The target was a DUF3892 domain-containing protein from Burkholderiaceae, possibly a single domain of it, with this sequence: MNQFEVNCIVLSENGRQHEHITHIGNSTNKWCLPRAEVVLRLESKAEAFYTVDAQTGARAYIGVVRIAGREPYLRTYADGKWNDNLLAMGICGQECRVL

The starting design was a 94-residue minibinder: QLLSLEEALRDSRAYRIFQRLFEPFLPEFKRFLRRLRANSGLSSEEQVSRFYRLWSQFERKVYRVFGKDSPEVDFLLDESRVIATRIFLEWRRQ

Co-folded model of the target and the binder:
């Protein structure tokens, strides 16, 4: 299974909540993907995306949150619970390349 | 190398596990996949948007025909979505 580390996000102009994350990426490896693409790849169960806690090195994997009648959004998941690790990431640079 | 659509479905774990329940479901799933493949000139983002639009239409048809309060139908749909996304991603790589 291909696994990709995420260390940056892109937010819509509407706010800083999980549903406002429009892209995730990696500024070191210089890639960035729109949310719908990430959702598709996650749902295939052939690819995974994760954040790394800077202090512990622990991985929190990115999952898809589905709400009836709304577009799905991304959030990290660890130890059986959703968390806010993804919102703590920095903003991706202007050179957001599709993988 | 990509297998034919029908061969990929027949060889899938979802097909083999749910064969008795899957037979009435299969024609609608094949129709969805044929519609999905028939695209041109779309950007990657537009293709993904179209995937989920067609999936929603297919899912609604399945629920109308087979009922919504069936864990077996829900499981079949979930497994079929995994297969559909894998086939779609493979088509894009070609």
């Amino acid at each position: 299974m291909n696994q990709f580390e995420v260390n940056c996000i892109v937010l819509s102009e509407n706010g800083r909540q999980h549903e406002h994350i429009t892209h995730i990426g990696n500024s070191t490896n210089k890639w960035c993907l729109p949310r719908a693409e990430v959702v598709l790849r996650l749902e295939s169960k052939a690819e995974a995306f994760y954040t790394v806690d800077a202090q512990t090195g622990a991985r929190a994997y990115i999952g898809v949150v589905r709400i009836a009648g709304r577009e799905p959004y991304l959030r990290t998941y660890a130890d059986g619970k959703w968390n806010d690790n993804l919102l703590a990431m920095g903003i991706c640079g202007q050179e957001c390349r599709v993988l | 190398q990509l297998l034919s659509l029908e061969e990929a479905l027949r060889d899938s774990r979802a097909y083999r596990i749910f064969q008795r329940l899957f037979e009435p479901f299969l024609p609608e799933f094949k129709r969805f996949l044929r519609r999905l493949r028939a695209n041109s000139g779309l950007s990657s983002e537009e293709q993904v948007s179209r995937f989920y639009r067609l999936w929603s239409q297919f899912e609604r048809k399945v629920y109308r025909v087979f009922g919504k309060d069936s864990p077996e139908v829900d499981f079949l749909l979930d497994e079929s979505r995994v297969i559909a996304t894998r086939i779609f991603l493979e088509w894009r790589r070609q």

The site was a target helix bearing Ala36, Glu37, Val39, Leu40, Arg41, Glu43 and Ser44, together with nearby loop residues, including Lys45 and Arg66. All structures here were modelled, and every verdict on binding is a prediction from a computed interface score, not a measurement.

The binder met this site with its third and fourth helices. Val48, Phe51 and Tyr52 on the third, and Thr85, Phe88 and Leu89 on the fourth, surrounded the target's Leu40. Polar contacts lay around this cluster: the binder's Tyr52 and Arg81 engaged the target's Glu43, its Thr85 and Arg86 hydrogen-bonded to the backbone of the target's Ser44, and its Arg92 paired with the target's Glu37.

The first candidate changed the binder's leucine 89 to methionine, a swap predicted to be harmless but no improvement. On the fourth helix, Leu89 had rested against the target's Leu40 and Arg41, and methionine reached both. Its flexible, nonpolar side chain could apparently fill much the same space. The starting design remained the best design so far.

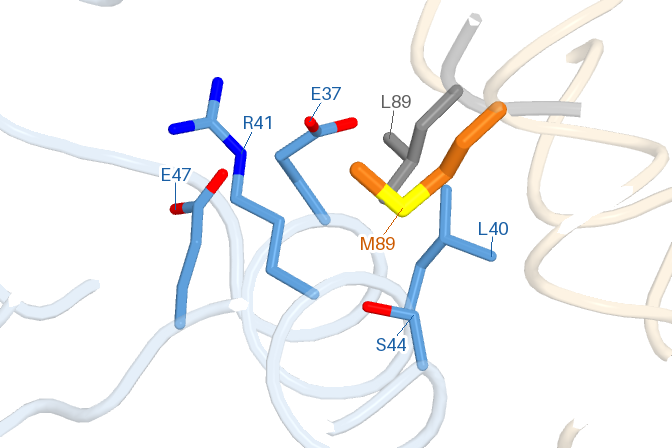
Leucine 89 to methionine near the target's Glu37, Leu40, Arg41, Ser44 and Glu47, with the old side chain gray, the new one orange and target residues blue. Only one of the repeated predictions is pictured each time, with dashes for its possible hydrogen bonds; only those that persist from model to model count as bonds in the text.

Changing phenylalanine 51 to tyrosine, on the third helix, made the binder far less likely to bind, by the model. Both rings lay against the target's Leu40, but the binder's neighbouring Tyr52 lost its hold on the target's Glu43 and hydrogen-bonded to the backbone of Leu40 instead. The added hydroxyl may have been hard to accommodate in nonpolar surroundings. Phenylalanine stayed.

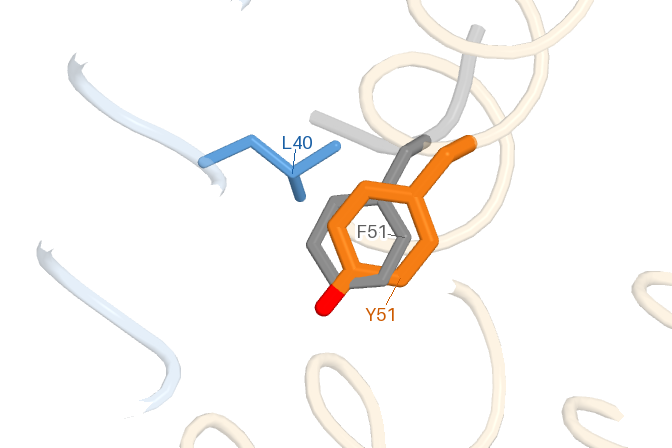
Phenylalanine 51 to tyrosine beside the target's Leu40.

The swap of arginine 92 to alanine was predicted to be very harmful. Near the end of the fourth helix, Arg92 had formed a salt bridge with the target's Glu37 while lying close to the like-charged Arg41. With alanine, the model could not place the binder reliably, which suggested that the bridge was worth more than any repulsion cost. The swap was dropped.

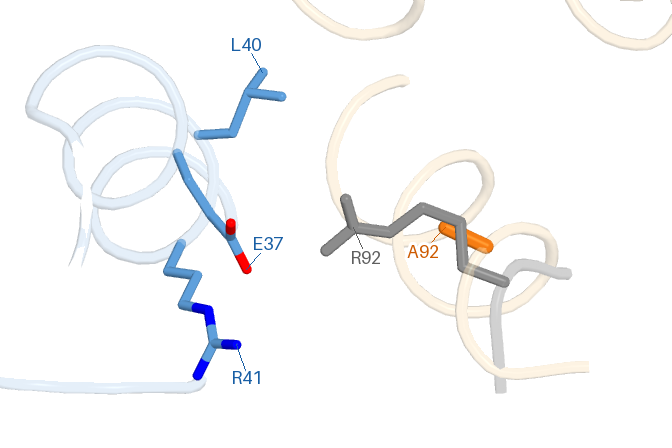
Arginine 92 to alanine, shown with the target's Glu37, Leu40 and Arg41.

The next candidate, leucine 89 to isoleucine, was far inferior by the score and was set aside. Isoleucine still touched the target's Leu40 and Arg41, so the contacts offered little explanation. Unlike leucine and methionine, however, it branches at the beta carbon, next to the backbone, and that shape may have fitted poorly between the helices.

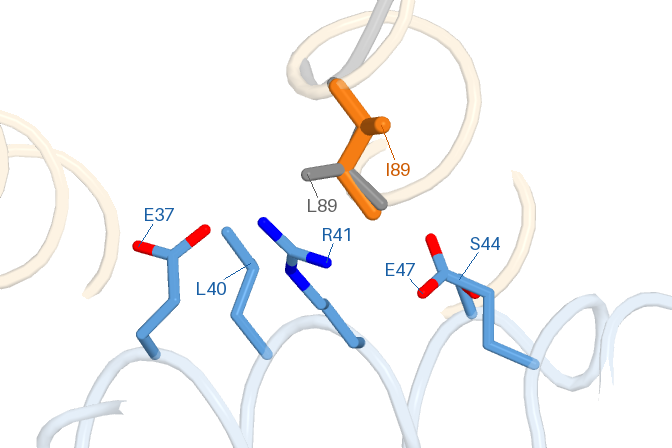
Leucine 89 to isoleucine among the target's Glu37, Leu40, Arg41, Ser44 and Glu47.

Converting phenylalanine 88 to leucine, also on the fourth helix, was predicted to destabilize the complex. Leucine kept the ring's contact with the target's Leu40, but the binder shifted. Its Phe51 and Tyr52 came away from Leu40, with Tyr52 now touching the target's Val39 and Pro72, and its Leu89 left the target's Arg41. The larger ring had probably helped seat the whole cluster, and it was retained.

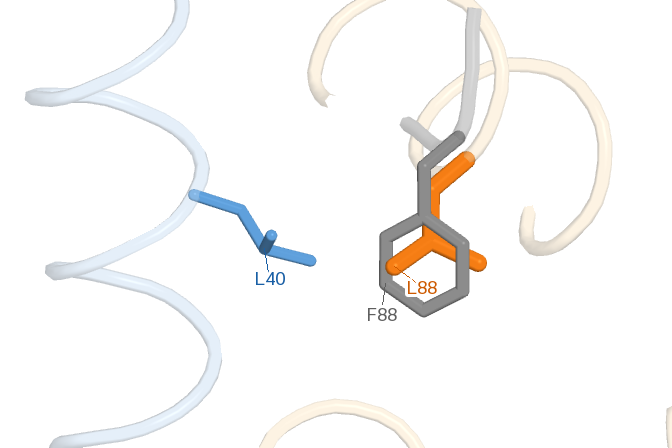
Phenylalanine 88 to leucine at the target's Leu40, with the old binder laid onto the new pose.

With threonine 85 changed to lysine, the model rated binding much less likely. Thr85 had sat in the middle of the interface, against the target's Leu40 and Ser44, hydrogen-bonded to the latter's backbone. The lysine candidate gave no trustworthy arrangement of the two proteins and was discarded. A long, charged side chain probably had too little room there.

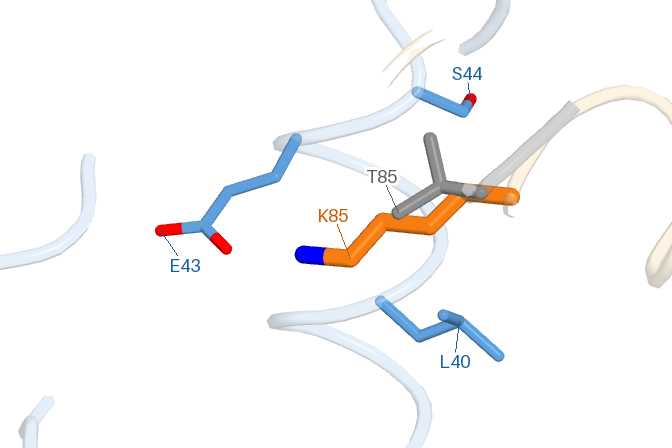
Threonine 85 to lysine, drawn with the target's Leu40, Glu43 and Ser44.

Taking phenylalanine 88 to alanine was predicted to destabilize the complex severely. Where the ring had pressed on the target's Leu40, the methyl group only grazed it. A new salt bridge between the binder's Glu59 and the target's Arg66 did not make up the difference. The order of phenylalanine, then leucine, then alanine suggested that this position needed nonpolar bulk, and Phe88 stayed.

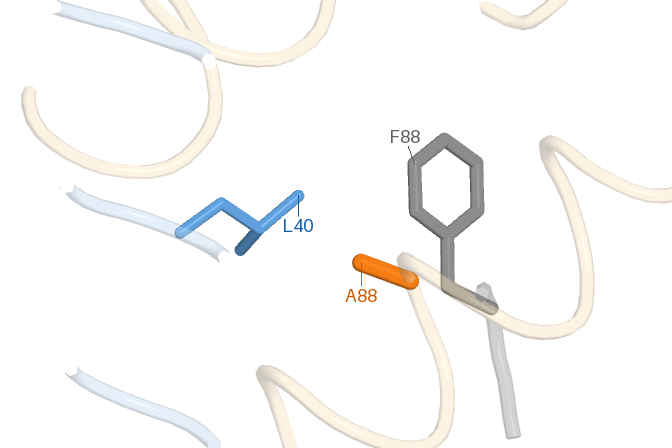
Phenylalanine 88 to alanine next to the target's Leu40.

A candidate with leucine 89 changed to glutamine scored as greatly inferior and was not kept. Glutamine still met the target's Leu40 but no longer lay against Arg41. It resembles methionine in length, so the likely difficulty was its polar amide, which gives up favorable contact with water when placed against a hydrocarbon surface.

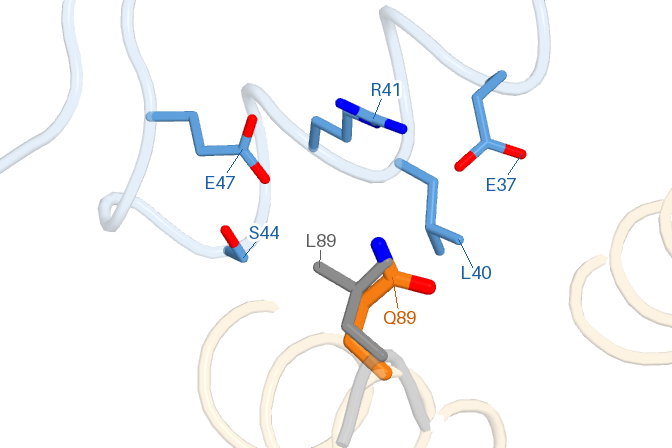
Leucine 89 to glutamine, with the target's Glu37, Leu40, Arg41, Ser44 and Glu47.

The swap of arginine 92 to glutamate left the binder much less likely to bind, by the model, and no dependable bound structure emerged. In principle a negative charge could have attracted the target's Arg41, but it also removed the salt bridge and faced the negative Glu37. Together with the alanine result, this pointed to Glu37 as the partner that mattered. Arg92 was retained.

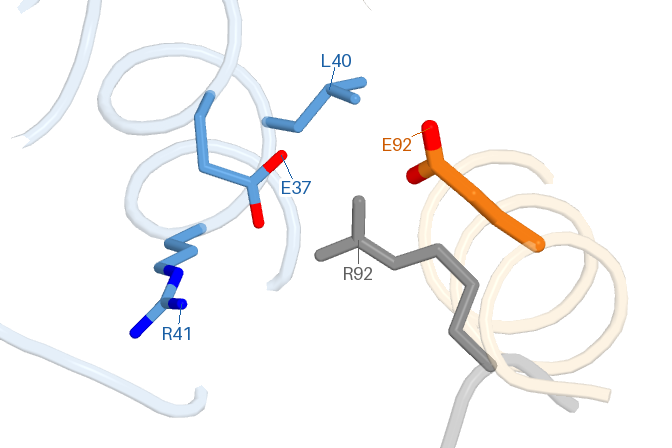
Arginine 92 to glutamate near the target's Glu37, Leu40 and Arg41.

Changing threonine 85 to alanine was predicted to be roughly neutral. The hydrogen bond to the target's Ser44 backbone and the contact with Leu40 disappeared, while alanine nestled against the target's Glu43 and Ser44. Elsewhere, the binder's own Ser44 gained a hydrogen bond to the target's Glu37, and such adjustments may have offset the losses. The starting design was still the best design so far.

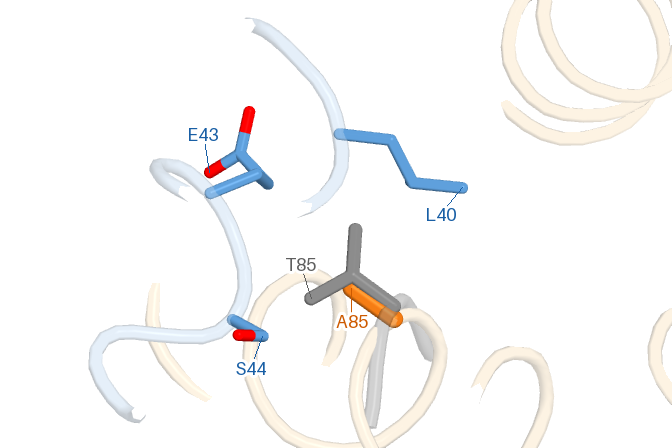
Threonine 85 to alanine beside the target's Leu40, Glu43 and Ser44.

For valine 48 to alanine, the prediction was a large destabilization of the complex. From the third helix, Val48 had covered the target's Ala36 and Leu40, whereas the alanine candidate could not be positioned with confidence. Removing two methyl groups probably left a gap, since a target residue as small as Ala36 must be approached closely to be covered. Valine stayed.

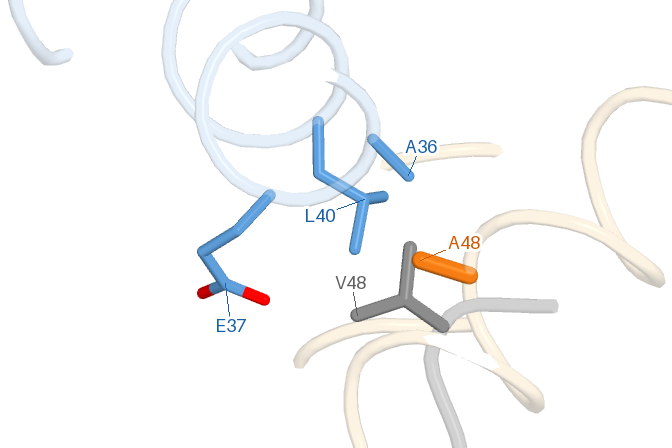
Valine 48 to alanine, shown with the target's Ala36, Glu37 and Leu40.

Changing threonine 85 to proline gave a candidate far inferior by the score, and it was dropped. Proline touched the target's Leu40, Glu43 and Ser44, but the hydrogen bond to Ser44 was gone, as was the salt bridge from the binder's Arg81 to Glu43. Alanine had given up the same hydrogen bond without a predicted penalty, so a likelier cause was distortion of the fourth helix by proline, which lacks a backbone amide hydrogen.

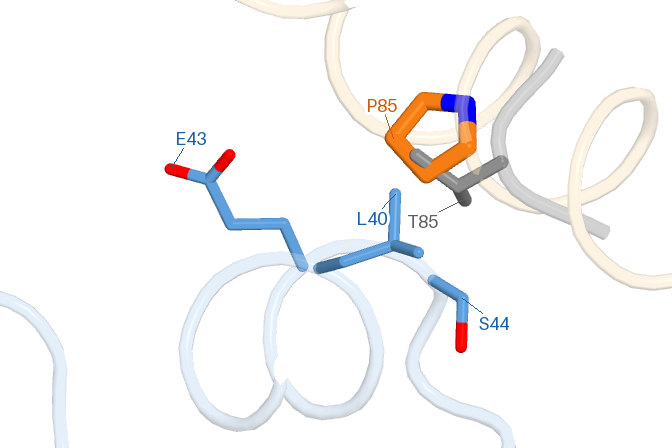
Threonine 85 to proline against the target's Leu40, Glu43 and Ser44.

The swap of phenylalanine 51 to leucine was predicted to be helpful, and this candidate became the best design so far. The contacts did not readily explain the gain. Leucine only brushed the target's Leu40, and the binder's Leu89 lost touch with the target's Arg41, while the binder's Arg81 replaced Tyr52 in lying against the target's Glu43. A smaller side chain that was still nonpolar may have let the helices settle more comfortably.

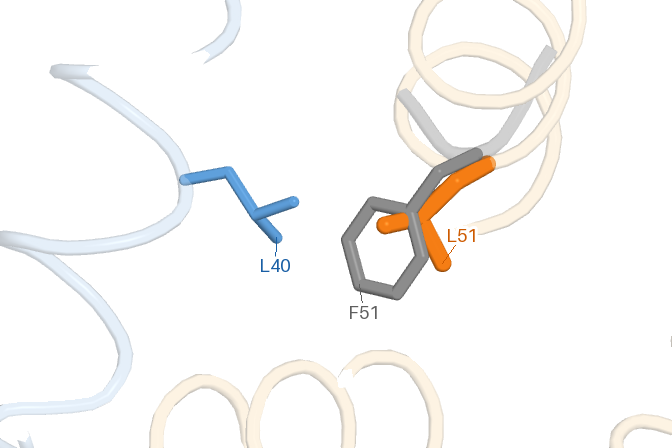
Phenylalanine 51 to leucine near the target's Leu40.

With Leu51 in place, changing threonine 85 to alanine was predicted to be harmful. As before, alanine touched the target's Glu43 and Ser44 while giving up Leu40 and the hydrogen bond to Ser44. This time the binder's Arg86 also lost a hydrogen bond that, in the Leu51 design, it made to the backbone of the target's Lys45. A swap tolerated in one design thus carried a cost in a close relative, and Thr85 stayed.

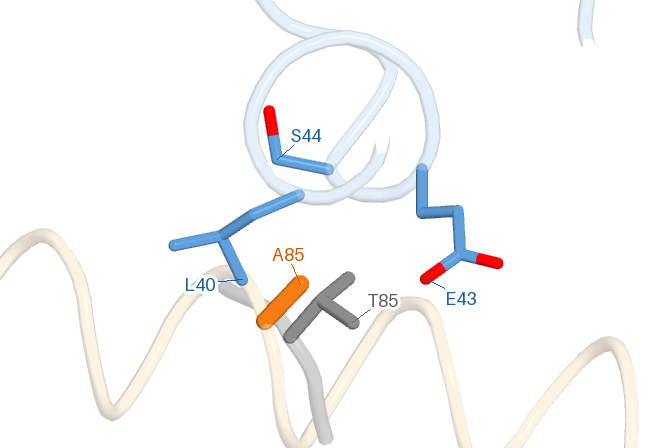
Threonine 85 to alanine in the Leu51 design, with the target's Leu40, Glu43 and Ser44.

Changing valine 82 to threonine, on the fourth helix, was predicted to stabilize the complex. Valine had simply leaned on the target's Lys45. Threonine, similar in shape but bearing a hydroxyl, kept that contact, reached the target's Ser44 and hydrogen-bonded to the backbone of Glu43. The binder's Asp78 also gained a salt bridge with Lys45. Backbone carbonyls at the end of a helix often lack partners, which may explain why a hydroxyl suited this spot. The candidate, carrying Leu51 and Thr82, became the best design so far.

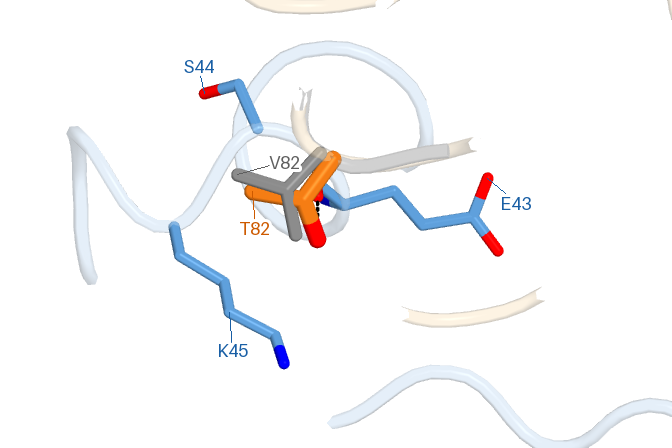
Valine 82 to threonine beside the target's Glu43, Ser44 and Lys45.

The candidate with leucine 51 changed to glutamate was far less likely to bind, by the model, which found no convincing placement for it. Although Leu51 had made only glancing contact with the target's Leu40, a charge beside the nonpolar cluster was probably costly and may have disturbed the binder's own packing. The tyrosine result had likewise suggested a dislike of polar groups here. Leucine was kept.

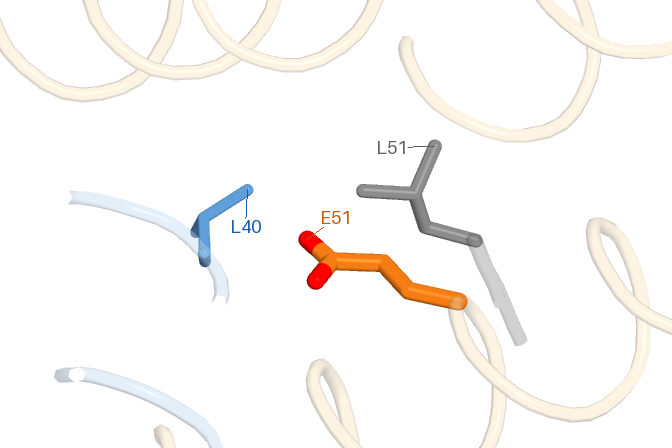
Leucine 51 to glutamate near the target's Leu40, with the variant laid onto the earlier design's pose.

Tried in the design with Leu51 and Thr82, leucine 89 to isoleucine was inferior by the score and was not adopted. Either residue touched the target's Leu40, and the binder's Tyr52 even regained its packing against the target's Glu43, so the contacts did not account for the decline. The penalty was smaller than before, but again consistent with a poor fit for beta branching.

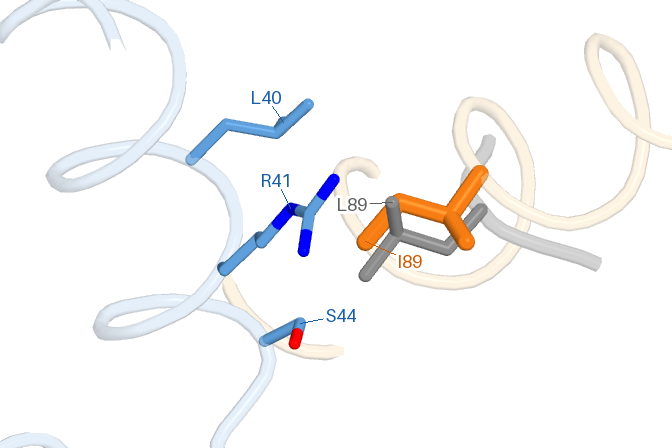
Leucine 89 to isoleucine in the Leu51 and Thr82 design, with the target's Leu40, Arg41 and Ser44.

The best design overall carried two swaps, phenylalanine 51 to leucine and valine 82 to threonine. Its interface was modelled with confidence, and it was predicted to be far more likely to bind than the starting design. Its sequence was: QLLSLEEALRDSRAYRIFQRLFEPFLPEFKRFLRRLRANSGLSSEEQVSRLYRLWSQFERKVYRVFGKDSPEVDFLLDESRTIATRIFLEWRRQ

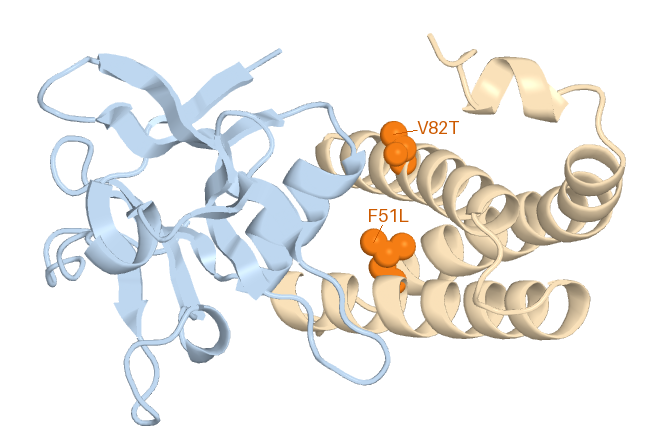
The whole final complex, with the target pale blue, the binder pale orange and the side chains that differ from the start as orange spheres.

For this target, the predictions favored a well-fitted nonpolar cover over its Ala36 and Leu40. On the binder, that meant valine rather than alanine at 48, a large ring at 88, and leucine at 89, where methionine was tolerated but isoleucine and glutamine were not. Position 51 did best with leucine, and poorly with a hydroxyl-bearing ring or a negative charge.

Around that cover, the predictions favored small hydrogen-bonding side chains and complementary charges. The binder's Thr82, Thr85 and Arg86 engaged the target's backbone from Glu43 to Lys45, and position 85 was no place for lysine or proline, with alanine an unreliable substitute. Arginine at 92, facing the target's Glu37, was favored over both removal and reversal of the charge. The final model also paired the binder's Tyr52 and Arg81 with the target's Glu43, and its Asp78 and Glu79 with the target's Lys45, although no swap tested those residues directly.